# Side-chain changes in a minibinder against the flagellar chaperone FliS

FliS is a bacterial secretion chaperone that binds flagellin before its export. The site considered here is mostly helical, with leucine, isoleucine and phenylalanine side chains lying among charged ones.

Target sequence: MAQLPYKNYNQTKIQTSDQLSLIILLYDGLSRFLRKGQRKIAEKDYEGAHRYLTRSRDIVNELLATLRVEEGNKVAQNLRNLYVFMIGRIIEANLKKDAAIVDEVLKVAQNLRDGWTQLKDQQAQLRQQKHQTSANDETVRQRKIRLHG

Starting 94-residue minibinder: MELFSEEDFILLIYTLFRILFELFDDDSEELRKELSIILGIVGKLNDEERERLRKMFDRYFKSGDDREFRRIYRRRLEKNPDLRGFEYRFEGER

Here is the predicted structure of the unmutated complex.
Amino acid sequence: MAQLPYKNYNQTKIQTSDQLSLIILLYDGLSRFLRKGQRKIAEKDYEGAHRYLTRSRDIVNELLATLRVEEGNKVAQNLRNLYVFMIGRIIEANLKKDAAIVDEVLKVAQNLRDGWTQLKDQQAQLRQQKHQTSANDETVRQRKIRLHG
Amino acid sequence: MELFSEEDFILLIYTLFRILFELFDDDSEELRKELSIILGIVGKLNDEERERLRKMFDRYFKSGDDREFRRIYRRRLEKNPDLRGFEYRFEGER
Repeated sequence: MAQLPYKNYNQTKIQTSDQLSLIILLYDGLSRFLRKGQRKIAEKDYEGAHRYLTRSRDIVNELLATLRVEEGNKVAQNLRNLYVFMIGRIIEANLKKDAAIVDEVLKVAQNLRDGWTQLKDQQAQLRQQKHQTSANDETVRQRKIRLHG
Repeated sequence: MELFSEEDFILLIYTLFRILFELFDDDSEELRKELSIILGIVGKLNDEERERLRKMFDRYFKSGDDREFRRIYRRRLEKNPDLRGFEYRFEGER
């Protein structure tokens, strides 16, 4: 079977901030399905609760699958453990039809989302600072040329 | 932070479109903003990559044909056996 031709797929065009945006959108979808699952539990619509909680679990599975856990990376290891914990809690919430367990997962998801948002904002600030430094350097160089002329 | 692999990117975009499609009955300004974000990122792909992705999604939305997404997902599982037991569930019915 032929391999996909996307080896240069992620080089200069797709930025870290773009990837962070996609991760944040997954968290938003996760929270929406968790809340819909809770509402279905409260309505005693257990087939609907099962559907939305399964969607929630699928989203955490995708977050886990995209995570690169390297030796010595304590943050990535902790994040992997949190995703595995969330999956287990979603399964238990669905088995017991227990909205309080869904609240636990929502709280963890919100805390993680806030962390990703802060990282995205920091990446945006660093890019802005590099742009301003480069523009200033070019301006100084142009002034030196004019003084010699 | 490492950039997504080709497989991760395709499957992540697939997952996001599936989320938005399922939530579409919730008429939401926020969902339209999220779609715009996703399309903006996809728009940064070169023409060949973008056209391929468009064709894959077109087959999915017109006829439910997700065979290429499933192949990409299985390839990722083959490369990362630790993910077994945490599998995304595809709707496999005709």

All structures and binding outcomes described here were predicted by computation, and none was measured. Each mutant was made from the running best, initially the starting design, and compared with it.

## Ile41Tyr

Ile41, in the binder's second helix, rested against target Asp18 and Leu22. With tyrosine there, predicted affinity fell sharply. The tyrosine kept those neighbours and hydrogen-bonded to target Ser21, but the binder shifted and lost its salt bridges to Arg68 and Glu62. The ring was probably too bulky for the original fit.

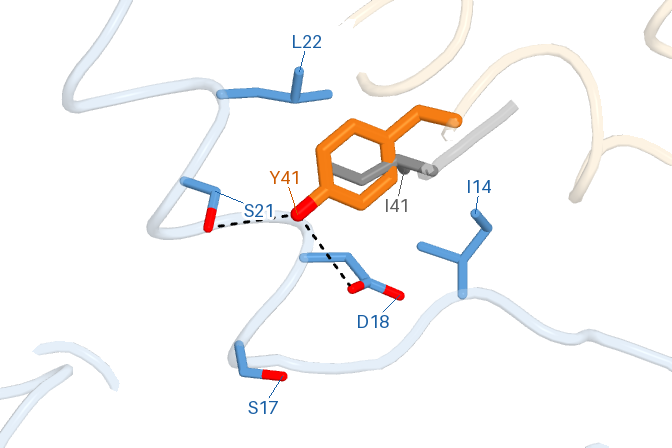
Ile41Tyr, with the old side chain in gray, the new one in orange and target residues, including Asp18, Ser21 and Leu22, in blue. Dashes in these pictures mark polar contacts in a single prediction; only those that persist from model to model count as bonds in the text.

## Phe86Val

Phe86, in the binder's C-terminal loop, lay on a hydrophobic patch of target Leu64, Val84 and Ile87. The valine mutant was predicted to bind worse. Valine reached only Val84 and the binder moved, suggesting that a small side chain could not span the patch.

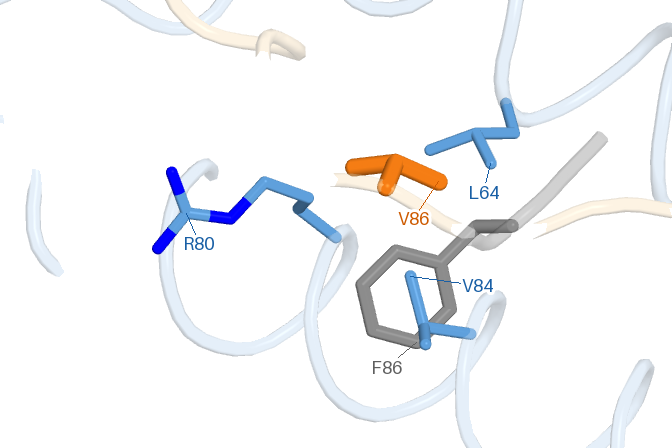
Phe86Val near target Leu64, Arg80 and Val84, with the old binder laid onto the new pose.

## Glu30Gln

Glu30, in the binder's second helix, only grazed target Arg32. Removing its charge left predicted affinity about the same, and the change was not kept. Glutamine grazed Arg32 too, so the charge apparently contributed little.

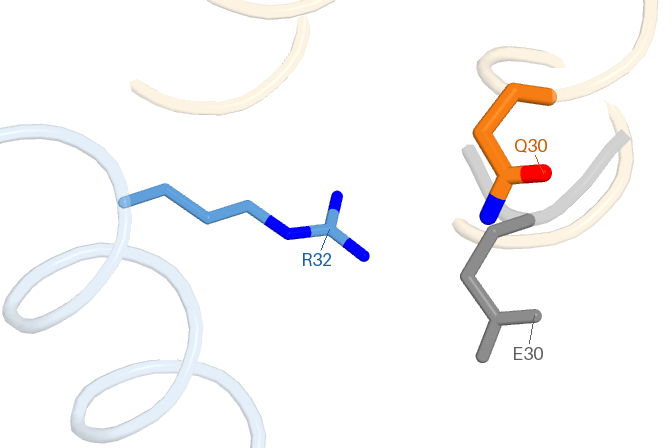
Glu30Gln beside target Arg32, with the old binder superimposed on the new pose.

## Glu6Arg/Asp26His/Phe86Leu

Glu6, in the binder's first helix, touched target Tyr9, while loop residue Asp26 paired with target Lys36 and Phe86 covered its hydrophobic patch. Together the changes were expected to reduce affinity. The binder shifted, Arg6 merely brushed target Thr12, and neither His26 nor Leu86 held a lasting contact. Losing the ring may have mattered, as in Phe86Val, but its share could not be separated.

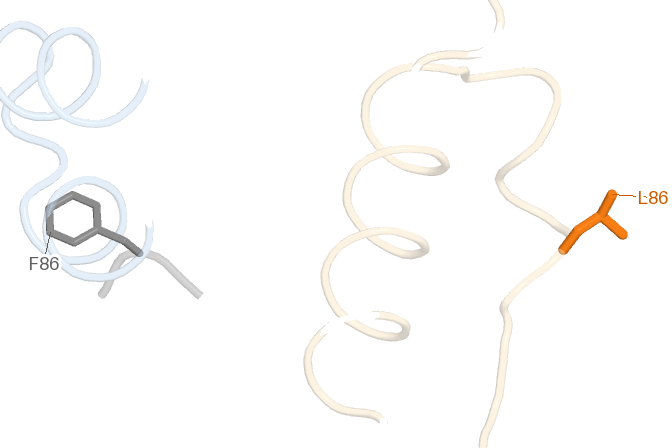
Phe86Leu, with the old binder laid onto the new pose and no target residue near enough to draw.

## Glu87Tyr

The backbone of binder loop residue Glu87 hydrogen-bonded to target Asn61. Predicted affinity fell when it became tyrosine. That bond disappeared, and the displaced binder lost its salt bridges to Arg68 and Glu62. A side chain can influence backbone shape, and tyrosine may have redirected the loop.

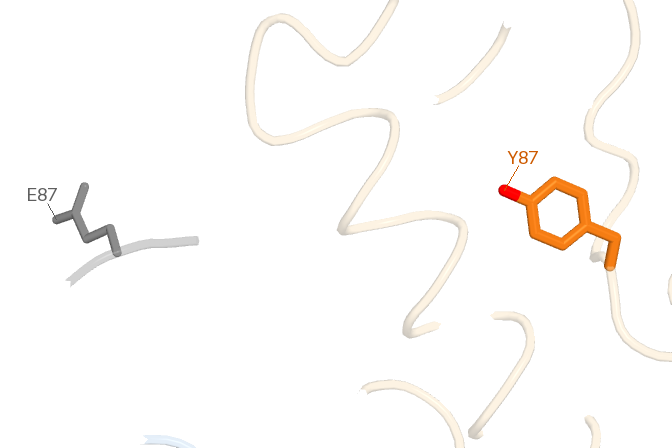
Glu87Tyr, with the old binder overlaid on the new pose and no target residue within drawing range.

## Ile19Thr/Ser28Glu/Glu34Asn

Ile19, in the binder's first helix, contacted target Phe33 and Ile59. In the second helix, Ser28 had no regular partner, while Glu34 touched target Leu25 and paired with Arg32, close to the target's acidic Asp28. This mutant was predicted to bind better and became the running best.

Thr19 sat against target Gly29 and Phe33, Glu28 stayed off the interface, and Asn34 retained Leu25. Binder Leu23 and Phe24 gained contacts with target Gly29 and Arg32, respectively, although the salt bridges from positions 26 and 34 were lost. Relief of repulsion near Asp28, or a closer fit around the smaller threonine, could explain the gain, but no change was tested alone.

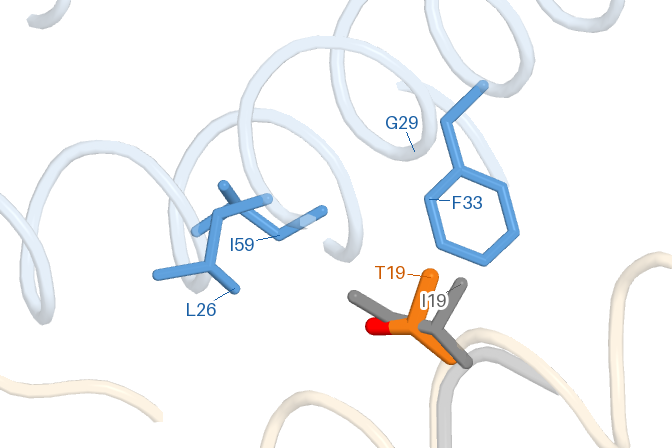
Ile19Thr among target Leu26, Gly29, Phe33 and Ile59.

## Phe4Tyr/Glu30Asp/Leu45Phe

Phe4, in the binder's N-terminal loop, lay against target Gln19, Ile23 and Thr66, with a backbone hydrogen bond to Gln19. Binder Glu30 now paired with target Arg32, and loop residue Leu45 touched target Ile14. Predicted affinity dropped steeply. The mutant could not be placed reliably on FliS, so there were no contacts to show which change was responsible.

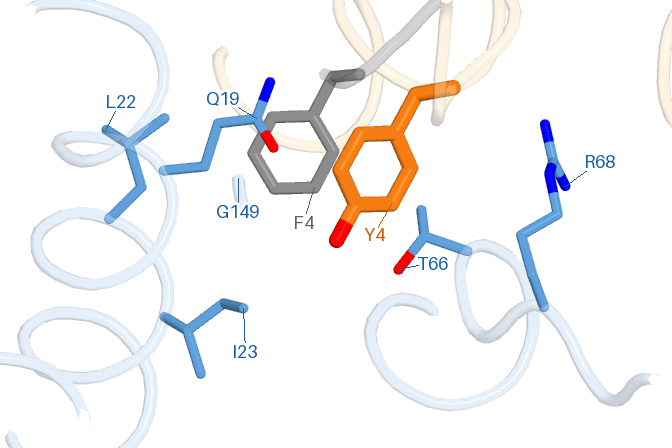
Phe4Tyr with target residues including Gln19, Leu22, Ile23 and Thr66.

## Leu16Val/Glu22Tyr/Met56Leu

In the binder's first helix, Leu16 nestled among target Leu22, Leu25 and Leu26, while Glu22 touched target Phe33 and formed salt bridges with Arg51 and Arg55. Met56, in the third helix, lay outside the interface. The combination was predicted to bind far worse. No dependable binding arrangement emerged. Shortening a central leucine and removing an acid beside arginines were both plausible causes.

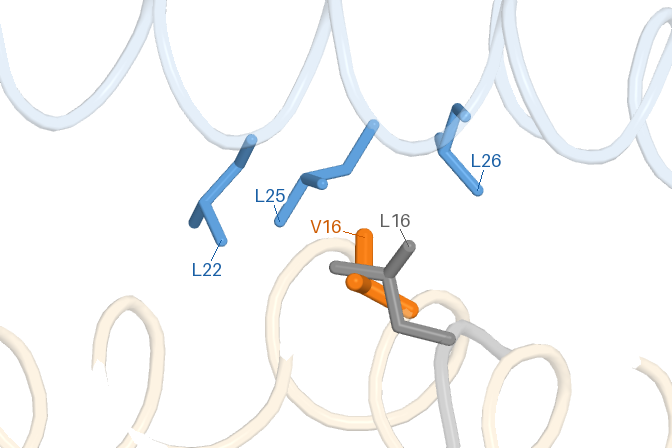
Leu16Val beside target Leu22, Leu25 and Leu26.

## Thr15Val

Thr15, in the binder's first helix, leaned on target Glu62. With valine, predicted affinity rose, and the change joined the running best. Valine touched the same residue, while binder Leu12 lost contacts with target Leu26 and Glu62, so the contacts did not explain the gain. A methyl in place of a hydroxyl may have better suited the nearby target Leu26 and Ile59.

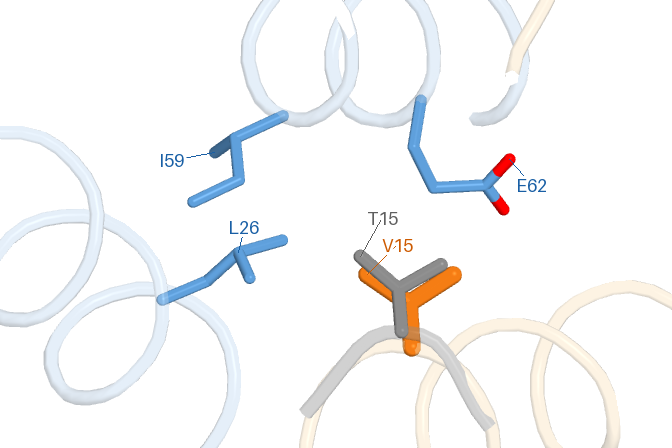
Thr15Val near target Leu26, Ile59 and Glu62.

## Leu3Phe/Arg76Lys/Phe86Val

Binder loop residue Leu3 touched target Gln19, Arg76 in the fourth helix paired with target Glu62, and Phe86 occupied its hydrophobic patch. These changes were expected to reduce affinity greatly. In the shifted complex, Phe3 met target Thr16, Lys76 hydrogen-bonded to target Thr66 instead of pairing with Glu62, and Val86 lost the patch. Phe86Val had already been unfavourable alone, and the broken salt bridge may have added to the cost.

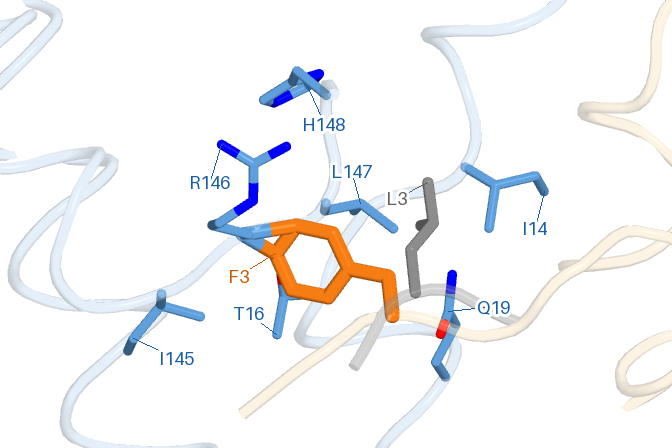
Leu3Phe with target residues including Ile14, Thr16 and Gln19.

## Asp8Gly

Asp8, in the binder's first helix, formed a salt bridge with target Arg68. The glycine mutant was predicted to bind much worse. Gly8 only skimmed target Thr66, and the backbone hydrogen bond from binder Phe4 to target Gln19 also vanished. Besides removing the charge pair, flexible glycine may have loosened the start of the helix.

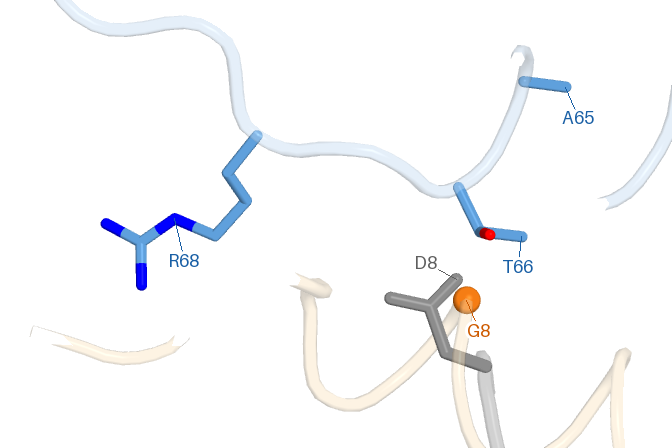
Asp8Gly near target Ala65, Thr66 and Arg68.

## Ser63Gly

Ser63, in the binder's third helix, had no persistent contact with FliS. Glycine there caused a large fall in predicted affinity. The binder's placement became uncertain, which no direct contact could explain. Glycine may have destabilized the fold supporting the interface.

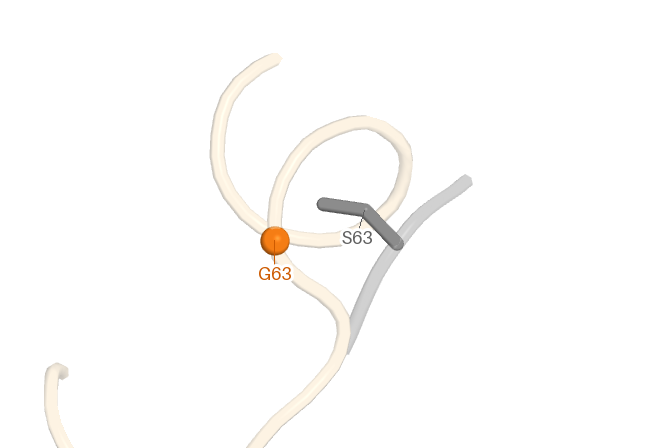
Ser63Gly laid onto the earlier design's pose, with no target residue close enough to draw.

## Glu6Gln

In the running best, first-helix residue Glu6 no longer held on to the target. Predicted affinity was essentially unchanged with glutamine, which was not carried forward. Gln6 also lacked a partner, consistent with a position whose negative charge mattered little.

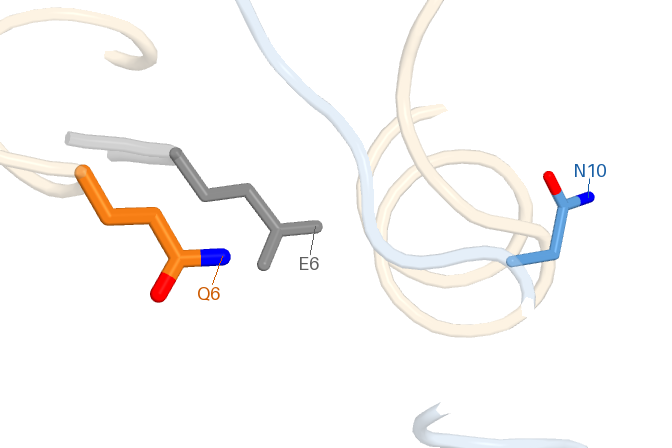
Glu6Gln near target Asn10.

## Glu22Asp

Binder Glu22 lay against target Phe33 and paired with Arg51 and Arg55. The shorter acid was predicted to bind about equally well and was not adopted. Asp22 kept Phe33 and the Arg55 salt bridge, suggesting that the lost bridge to Arg51 was dispensable.

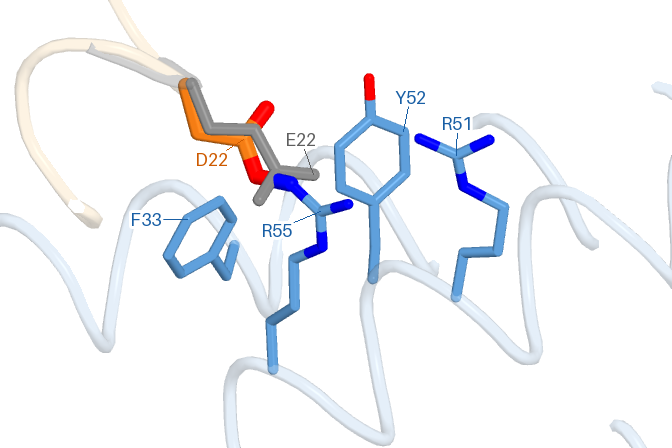
Glu22Asp among target Phe33, Arg51, Tyr52 and Arg55.

## Leu3Phe/Glu22Asp/Glu49Gln

Binder Leu3 touched target Gln19, Glu22 paired with target Arg51 and Arg55, and third-helix Glu49 brushed target Asn10. Predicted affinity held level, leaving the running best in place. Phe3 kept Gln19 and added a backbone hydrogen bond to target Gln3, Asp22 again retained Arg55, and Gln49 grazed target Gln11. This tolerance of Phe3 suggested that Leu3Phe/Arg76Lys/Phe86Val had suffered mainly from its other changes.

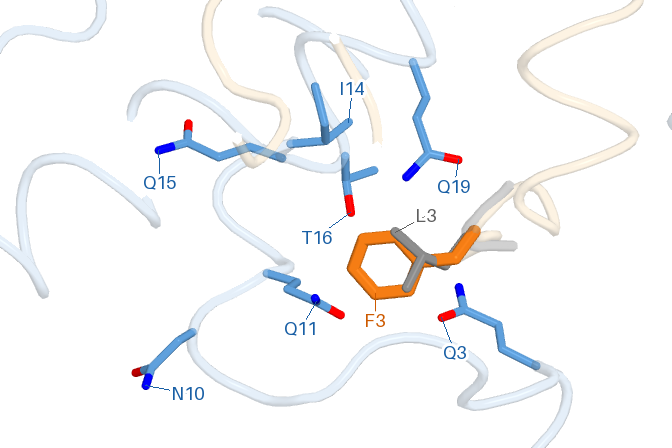
Leu3Phe with target residues including Gln3, Thr16 and Gln19.

## Ile38Phe

Ile38, in the binder's second helix, rested on target Leu25. Phenylalanine was expected to reduce affinity severely. The ring found no stable contact with FliS, and binder Leu83 lost target Leu64. As at position 41, an aromatic group probably fitted poorly in a space suited to isoleucine.

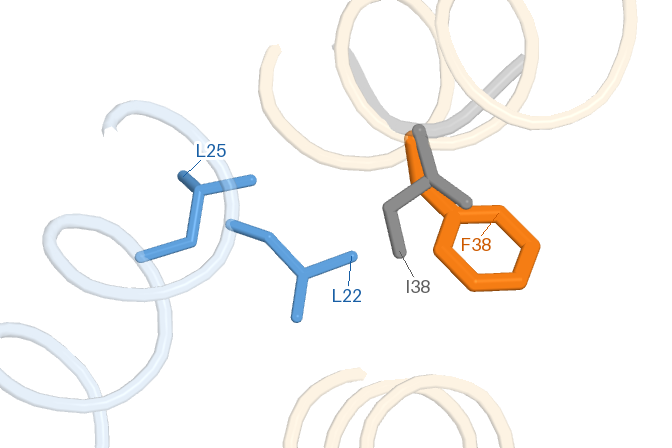
Ile38Phe near target Leu22 and Leu25.

## What FliS wants from a binder

The overall best design carried Thr15Val/Ile19Thr/Ser28Glu/Glu34Asn. It was predicted to bind far better than the starting design, and its interface was modelled with confidence.

Final sequence: MELFSEEDFILLIYVLFRTLFELFDDDEEELRKNLSIILGIVGKLNDEERERLRKMFDRYFKSGDDREFRRIYRRRLEKNPDLRGFEYRFEGER

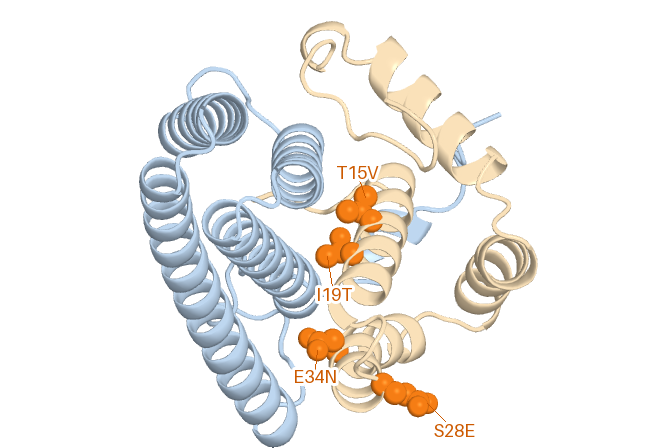
The whole final complex, with FliS in pale blue, the binder in pale orange and side chains that differ from the start as orange spheres.

The predictions favoured a hydrophobic face over target Leu22, Leu25 and Leu26, supplied by binder Phe9, Leu12, Ile13, Leu16, Ile37, Ile38 and Ile41. Isoleucine was preferred to the aromatic residues tried at 38 and 41, and valine to threonine at 15. The separate patch of target Leu64, Val84 and Ile87 instead favoured the broad ring of binder Phe86, next to Glu87 and its backbone bond to target Asn61.

Around these patches, the predictions favoured complementary charges: binder Asp8 facing target Arg68, Arg76 facing target Glu62, and either acid at 22 facing target Arg55. A small Thr19 and a neutral Asn34 were favoured as a set with Glu28. The predictions argued against aromatic bulk at 38 and 41, a smaller side chain at 86, tyrosine at 87, and glycine at helical positions 8 and 63, even though the latter lay outside the interface.